How does an antibody grip a small patch in which positive and negative charges sit side by side? The target here, a centromere-binding protein ParB C-terminal domain-containing protein, presents a short helix and its flanking loops, crowded with arginine, aspartate and glutamate. Water solvates these groups well, so a binder has to compensate for whatever water it displaces, and a charge brought in to attract one residue may repel its neighbour. All structures and binding effects described here are inferred by computation, not observed in experiments.

Target sequence: MSNHISRRDDVNPRDGEREHGDVTFADPTNKKYPIDSEEHVRAAWSYINKQANADKYDADEVETIKGRIKRAANKYDIEISDDH

Starting antibody Fv: VH: QVQLVQSGAEVKKPGASVKVSCKASGYPFTFGSINWVRQAPGQGLEWMGEILLQSGKTYYDEKFQGRVTMTRDTSISTAYMELSRLRSDDTAVYYCARYVPIDGIPKLYWGQGTTVTVSS VL: DIQMTQSPSFLSASVGDRVTITCRASQSVSIFLAWYQQKPEKAPKRLIYKASNLDSGVPSRFSGSGSGTEFTLTISSLQPEDFATYYCQQLDEDPYTFGQGTKLEIK

In silico complex, binder last:
Amino acid sequence: MSNHISRRDDVNPRDGEREHGDVTFADPTNKKYPIDSEEHVRAAWSYINKQANADKYDADEVETIKGRIKRAANKYDIEISDDH
Amino acid sequence: QVQLVQSGAEVKKPGASVKVSCKASGYPFTFGSINWVRQAPGQGLEWMGEILLQSGKTYYDEKFQGRVTMTRDTSISTAYMELSRLRSDDTAVYYCARYVPIDGIPKLYWGQGTTVTVSS
Amino acid sequence: DIQMTQSPSFLSASVGDRVTITCRASQSVSIFLAWYQQKPEKAPKRLIYKASNLDSGVPSRFSGSGSGTEFTLTISSLQPEDFATYYCQQLDEDPYTFGQGTKLEIK
């Protein structure tokens, strides 16, 4: 799977850094989907599974973001539903 | 009620350094960032750099790289810009400007400016 | 660096006129452009962010448009308090360069 996520036309990544700080993101190109805490991992999973949010990305990019969120969930020892 | 108060005017000789302070109040200090912008007499605005307040991570215009240092002290809610090896063309008003992420909208607040005069 | 070129550099207009100021970028900056108003011996005030969003407390006679390389600031009915210098700034990539400014004088 490609690990590249393209720059979005509607986002300035510096805004993500201003809002969330210098943290790990599931979309580091755009500084979207912080995954630096259990709370953020749960929120990131909820957001990427909403169609309007997923539609901002190509299908491969969505899978990359989901994979990074799942790996972070394992690091925090939390369970997130993969079943849709 | 977000406020930025800068240190007072400075007169320096060429080759010296200046350190301008910017004290923030009215919103938790570690949220957002501070940019430094200068304006030479009769000239336009010039972006110098930005410091993220949570991490202290900095971004500088390459033309100032090696001469500028931006820092912050979270214990006193104060950011600093230090410019070294001053030249006469560094004479300017120096502004701090703060981005605050209120309700996801990046609000922007300015300090009053600090006049730095570099002369022999 | 991305060069930002404003036109005109100087503009003289009457109260009630419609005024348009243009900002051109040397490469695409998408929508990441802000407009500022600065009065003598004062800090700048942001009017517009992300090309077209009116900042809080800014009168509705101000509007912004454009994307990519060409942007406009419009004042729909000029008021006496609009005498100022106007700057654009790109916020797409470092360094966040400003245009050279447009001085607006009221006849």
């Amino acid at each position: 799977m490609s690990n590249h996520i393209s720059r979005r036309d509607d986002v300035n990544p510096r805004d993500g850094e201003r809002e969330h700080g210098d943290v790990t993101f599931a979309d580091p190109t755009n500084k979207k989907y912080p995954i630096d805490s259990e709370e953020h991992v749960r929120a990131a999973w909820s957001y990427i599974n909403k169609q309007a949010n997923a539609d901002k990305y190509d299908a491969d990019e969505v899978e990359t973001i989901k994979g990074r969120i799942k790996r972070a969930a394992n690091k925090y020892d939390i369970e997130i539903s993969d079943d849709h | 009620q977000v406020q930025l108060v800068q240190s007072g005017a400075e007169v320096k000789k060429p080759g010296a350094s200046v350190k301008v302070s910017c004290k923030a109040s009215g919103y938790p200090f570690t949220f957002g960032s501070i940019n430094w912008v200068r304006q030479a007499p009769g000239q336009g605005l010039e972006w110098m750099g930005e410091i993220l307040l949570q991490s202290g991570k900095t971004y500088y215009d390459e033309k100032f790289q090696g001469r500028v240092t931006m820092t912050r002290d979270t214990s006193i809610s104060t950011a600093y810009m230090e410019l070294s090896r001053l030249r006469s063309d560094d004479t300017a008003v120096y502004y701090c400007a703060r981005y605050v992420p209120i309700d996801g909208i990046p609000k922007l607040y300015w300090g009053q400016g600090t006049t730095v005069t570099v002369s022999s | 660096d991305i060069q930002m070129t404003q036109s005109p550099s100087f503009l003289s207009a009457s109260v009630g006129d419609r005024v348009t100021i243009t900002c051109r970028a040397s490469q695409s900056v998408s929508i990441f452009l802000a407009w500022y108003q600065q009065k003598p011996e004062k800090a700048p005030k942001r009017l517009i962010y992300k090309a077209s969003n009116l900042d809080s407390g800014v009168p509705s006679r101000f509007s912004g448009s454009g994307s990519g390389t060409e942007f406009t600031l419009t004042i729909s009915s000029l008021q006496p308090e609009d005498f100022a210098t106007y700057y654009c700034q790109q916020l797409d990539e470092d360094p966040y360069t400003f245009g050279q400014g447009t001085k607006l004088e009221i006849k």

HC and LC mark residues of the binder's heavy and light chains, numbered sequentially along each chain rather than by an antibody scheme. In the starting model, HC E50 forms salt bridges with target R14 and R18, HC K57 with target E17, LC D92 with target R7, and LC D94 with target R14. Each candidate makes one replacement in the parent, meaning the best design so far.

## Candidate 1

Q: What does HC Y59W do in CDR-H2?

A: It gives a predicted gain and becomes the parent. The tyrosine lies against target R14 and hydrogen-bonds to target E17. Tryptophan gives up that bond but rests against both helix residues. Nearby, HC L52 picks up contacts with target G21 and D22, and HC Q54 with G21. Charged side chains have hydrocarbon stems that a broad ring can cover, and the wider packing plausibly outweighs the lost bond.

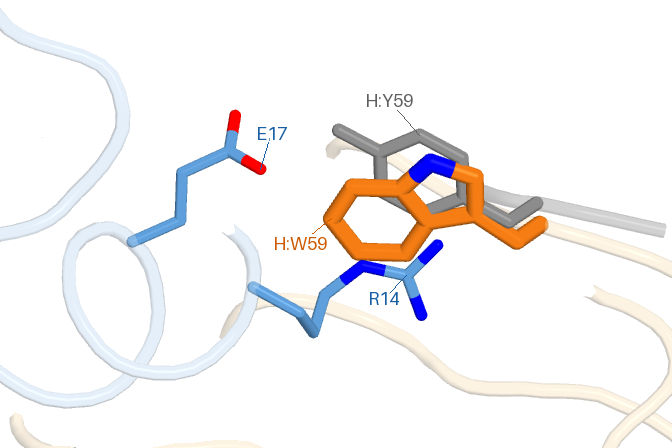
HC Y59W beside target R14 and E17, with the old side chain in gray, the new one in orange and target residues in blue. The close-ups each come from a single predicted structure, whose polar contacts are dashed; the text follows the consensus of the predictions, so the two can differ.

## Candidate 2

Q: How does HC Q54L fare in the same loop?

A: It ranks lower than the parent. Glutamine sits against target G21 and hydrogen-bonds to the backbone of target D22, in the loop after the helix. Leucine's side chain cannot make that bond, which may matter, but the variant has no reliable modelled pose from which to read a cause.

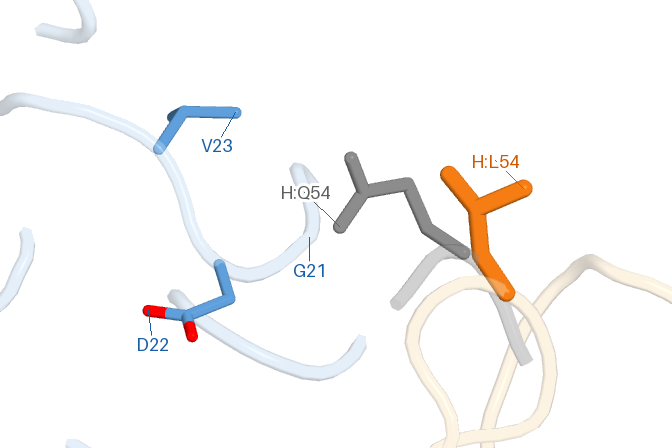
HC Q54L with target G21, D22 and V23.

## Candidate 3

Q: And with an aromatic ring there, HC Q54Y?

A: The predicted loss is large. Tyrosine can form hydrogen bonds, but its hydroxyl sits at the end of a rigid ring, which may not fit where glutamine meets target G21 and D22. This is conjecture, since its placement is uncertain.

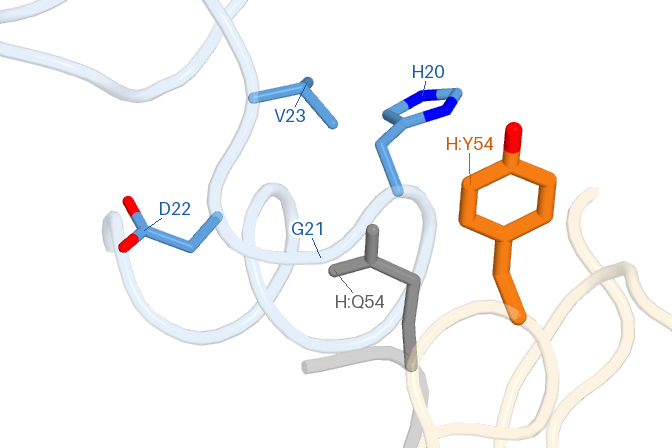
HC Q54Y with target H20, G21, D22 and V23.

## Candidate 4

Q: What follows from HC G32F in CDR-H1?

A: This candidate scores far below the parent. The glycine makes a backbone-to-backbone hydrogen bond with target R18, an approach that may leave little room for a side chain. With phenylalanine, the complex cannot be modelled with confidence.

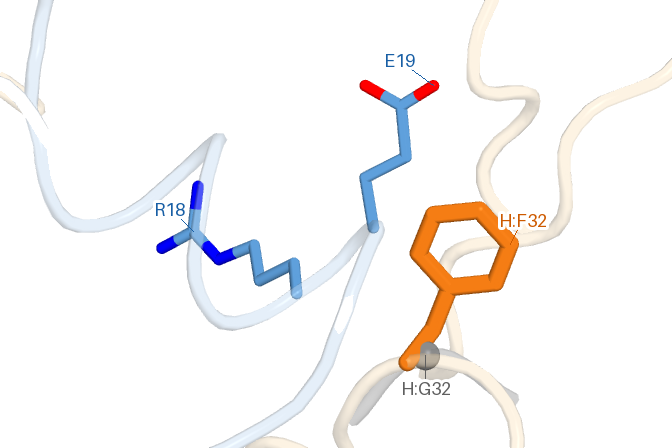
HC G32F laid onto the parent's pose, with target R18 and E19.

## Candidate 5

Q: What happens when HC Y99F removes a hydroxyl from CDR-H3?

A: The ranking is about level, and the parent keeps its tyrosine. Either ring lies against target R18, suggesting that the aromatic surface does the work and the hydroxyl adds little.

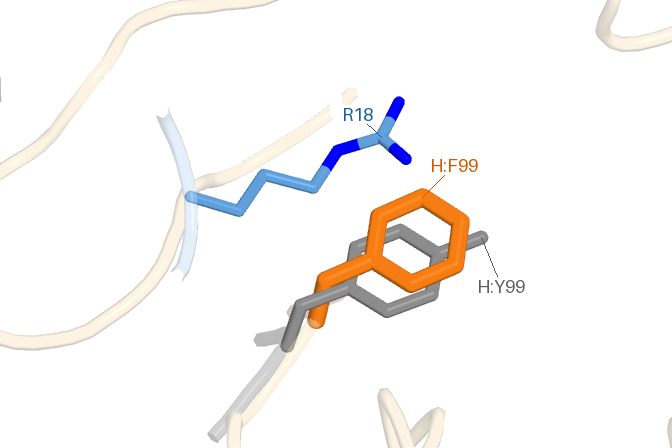
HC Y99F with target R18.

## Candidate 6

Q: How does a flexible, charged side chain fare in CDR-H1, as HC G32R?

A: It ranks far worse. The target helix offers acidic partners, yet no dependable pose emerges to replace glycine's backbone bond with target R18. Since arginine and phenylalanine differ so much in chemistry, their added bulk is a likely shared problem.

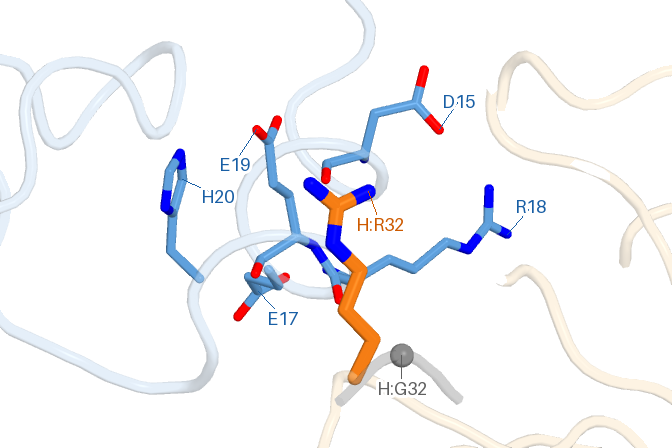
HC G32R laid onto the parent's pose, with target D15, E17, R18, E19 and H20.

## Candidate 7

Q: What about tryptophan at that position, HC G32W?

A: Another large predicted loss results, again without a trustworthy pose. All three replacements fit the idea that glycine lets this loop come close to the backbone of target R18. Glycine might also permit a loop shape that other residues resist. Only large side chains are tested here, so the two explanations cannot be separated.

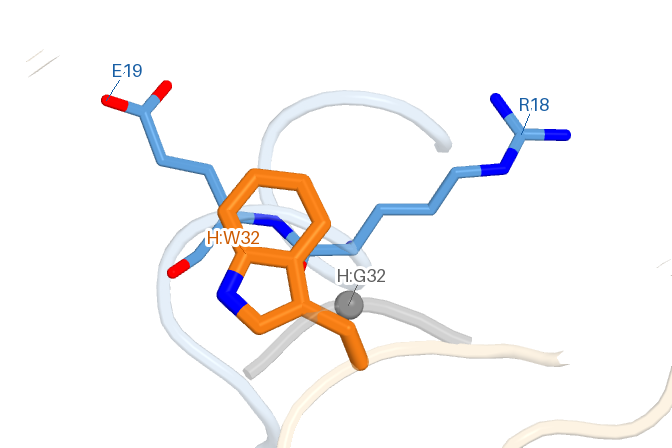
HC G32W with target R18 and E19.

## Candidate 8

Q: Where does LC S30L, in CDR-L1, rank?

A: It ranks higher and is carried forward alongside HC Y59W. The serine hydrogen-bonds to the backbone of target D9 in the starting model, but only grazes that residue in the parent. Leucine settles against D9. Its longer reach probably supplies useful packing on this target loop, even though the partner is acidic.

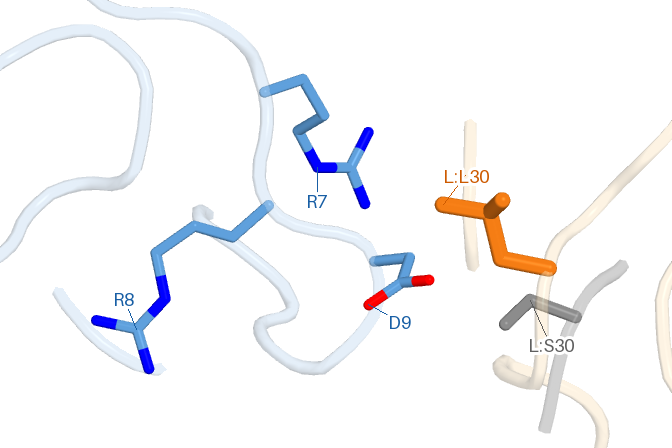
LC S30L with target R7, R8 and D9.

## Candidate 9

Q: What comes of putting an acid into CDR-H3 with HC Y99E?

A: The design scores below the parent. Glutamate trades the ring's packing against target R18 for a salt bridge, but also lands near the like charge of target D15. HC L52 gains contact with R18 while losing target D22, HC E50 stops packing against target R14, and HC Q54 loses its bond to the D22 backbone. Repulsion and these lost contacts seem to cost more than the new ion pair returns.

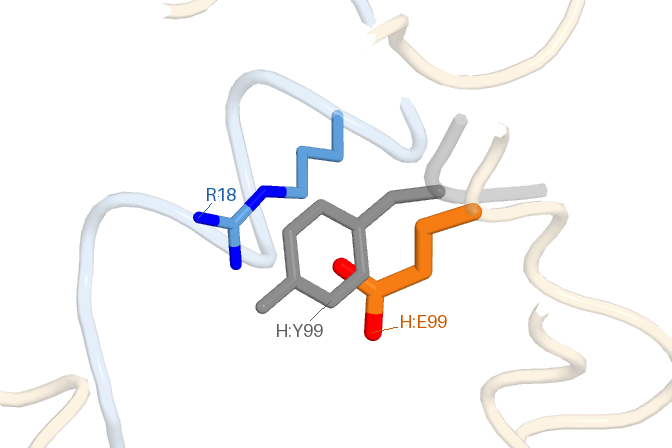
HC Y99E with target R18.

## Candidate 10

Q: How does an acid fare in CDR-L3, as LC Y96D?

A: It brings a predicted loss. Tyrosine both hydrogen-bonds to target R14 and lies against it. Aspartate forms salt bridges with target R14 and R18, but R14 loses its bridge to LC D94 and its packing with HC E50. These arginines already have acidic partners, so another acid may mostly compete with them while removing a useful ring.

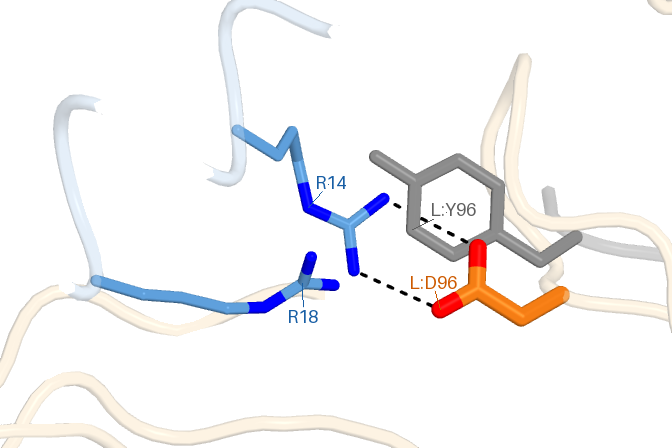
LC Y96D with target R14 and R18.

## Candidate 11

Q: What is the effect of HC P106L in CDR-H3?

A: It scores above the parent and joins HC Y59W + LC S30L. Proline only brushes target D15, whereas leucine fits against both D15 and R18 on the target helix. The added packing is the likely benefit, although removing proline's backbone constraint could also contribute.

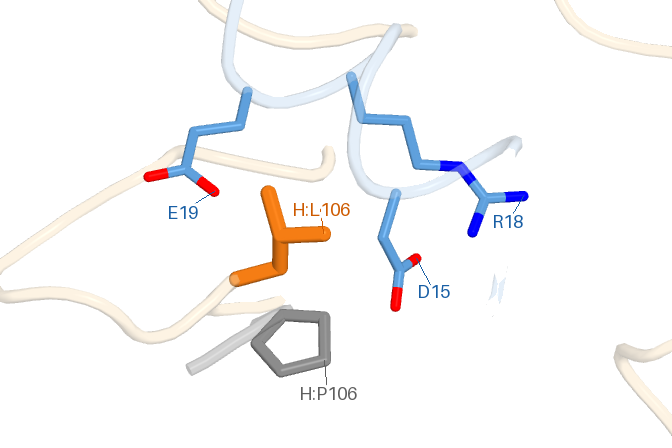
HC P106L with target D15, R18 and E19.

## Candidate 12

Q: What does swapping a ring for a positive charge do in CDR-H1, as HC F31K?

A: The ranking hardly moves, and the replacement is not kept. Neither side chain holds a consistent contact with the target, which probably explains why so large a chemical change matters so little, even next door to HC G32.

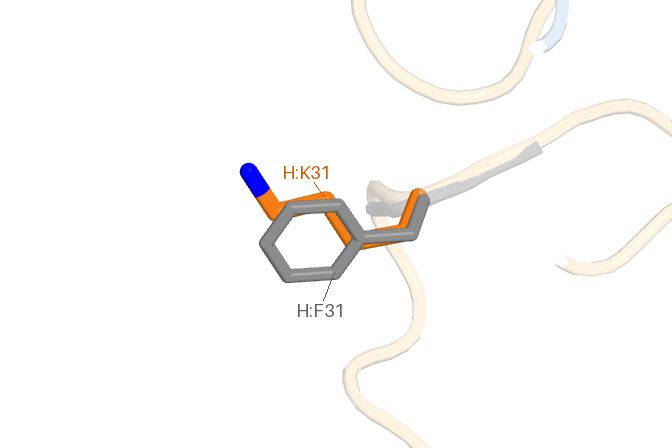
HC F31K, with no target residue close enough to be drawn.

## Candidate 13

Q: What if a CDR-H2 side chain is removed altogether, with HC Q54G?

A: The result is roughly a tie, so glutamine stays. Glycine keeps neither the contact with target G21 nor the bond to the target D22 backbone, and HC G32 also loses its bond to target R18. The contacts do not explain why this costs so little. The tie does suggest that leucine and tyrosine at HC 54 suffer from poor fit more than from the absence of glutamine's hydrogen bond.

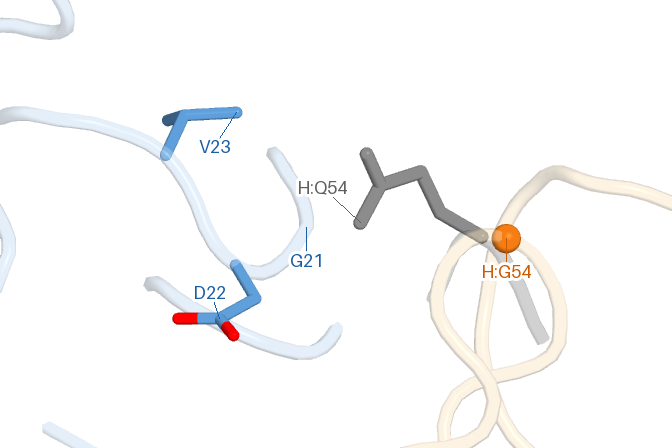
HC Q54G with target G21, D22 and V23.

## Candidate 14

Q: How does the design respond to HC P101N in CDR-H3?

A: It ranks worse. Both proline and asparagine rest against target E19, but the variant lacks the backbone bond between HC G32 and target R18. Proline's rigidity may help position the neighbouring loops. The missing bond is unlikely to be the whole explanation, because HC Q54G loses it too and holds its rank.

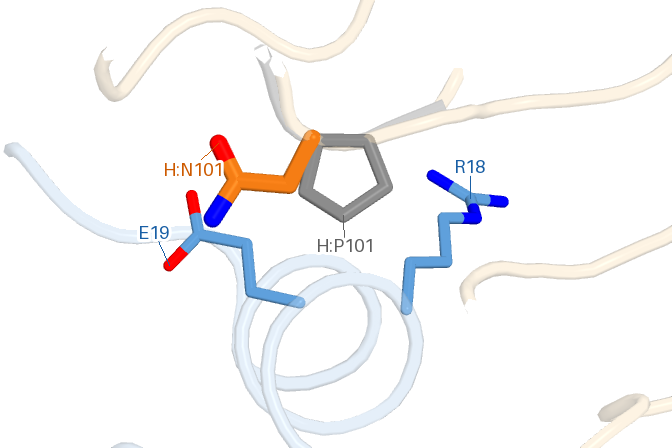
HC P101N with target R18 and E19.

## Candidate 15

Q: What happens when HC K57Q removes a charge from CDR-H2?

A: A large loss is predicted. Lysine forms a salt bridge with target E17, while glutamine only skims target E17 and D22. HC W59 also loses its packing against E17, and HC L52 against D22. The ion pair appears to secure this loop so that its neighbours can pack.

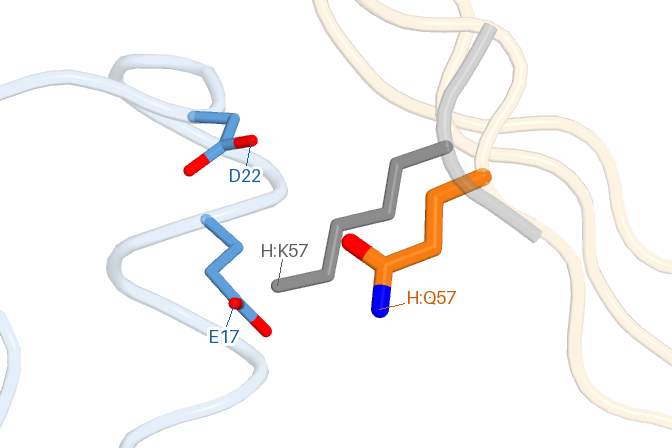
HC K57Q with target E17 and D22.

## Candidate 16

Q: And with histidine there, HC K57H?

A: This candidate ranks lower than the parent, which keeps its lysine. Histidine, mostly uncharged at neutral pH, makes no bridge to target E17 and has only glancing contact with target D22. HC S55 gains a hydrogen bond and packing with D22, which may be why the drop is smaller than with glutamine. Both results point to the value of a positive charge that reaches E17.

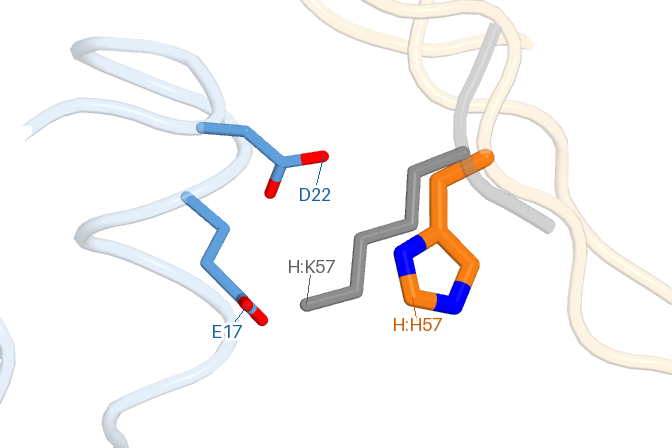
HC K57H with target E17 and D22.

## The resulting design

The best design overall is HC Y59W + HC P106L + LC S30L. It ranks far better than the start, and its interface is predicted with moderate confidence.

Final sequence: VH: QVQLVQSGAEVKKPGASVKVSCKASGYPFTFGSINWVRQAPGQGLEWMGEILLQSGKTWYDEKFQGRVTMTRDTSISTAYMELSRLRSDDTAVYYCARYVPIDGILKLYWGQGTTVTVSS VL: DIQMTQSPSFLSASVGDRVTITCRASQSVLIFLAWYQQKPEKAPKRLIYKASNLDSGVPSRFSGSGSGTEFTLTISSLQPEDFATYYCQQLDEDPYTFGQGTKLEIK

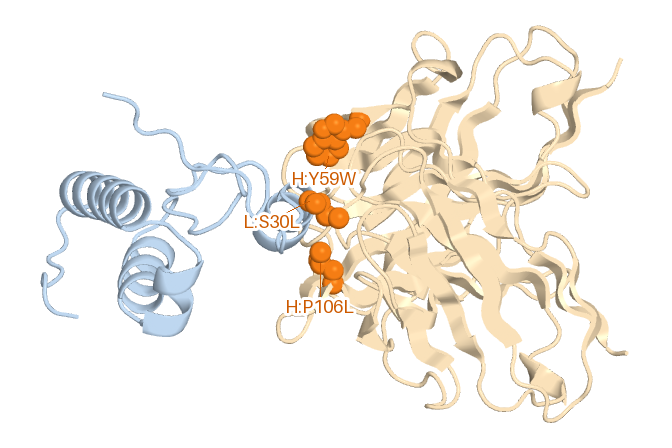
The whole final complex, with the target in pale blue, the binder in pale orange and the side chains that differ from the start as orange spheres.

## What this target wants

The predictions favor a set of matched charges surrounded by close packing. The charged partners are HC E50 for target R14 and R18, LC D94 for target R14, LC D92 for target R7, and HC K57 for target E17. Of these, only the lysine is tested by replacement, and both alternatives rank lower.

Around those pairs, the predictions favor aromatic and aliphatic surfaces: tryptophan at HC 59 against target R14 and E17, leucine at HC 106 against target D15 and R18, and leucine at LC 30 against target D9. Target R18 is suited by either tyrosine or phenylalanine at HC 99, and target R14 by tyrosine at LC 96. HC L52 and LC F32 add packing and LC L91 a backbone hydrogen bond, though none of the three is varied.

The models also favor keeping glycine at HC 32, proline at HC 101, and glutamine or glycine at HC 54. They argue against large side chains at HC 32, leucine or tyrosine at HC 54, and acids in place of the rings at HC 99 and LC 96. On this highly charged site, every predicted gain comes with more packing against charged residues, while both candidates that trade a ring for new salt bridges rank lower.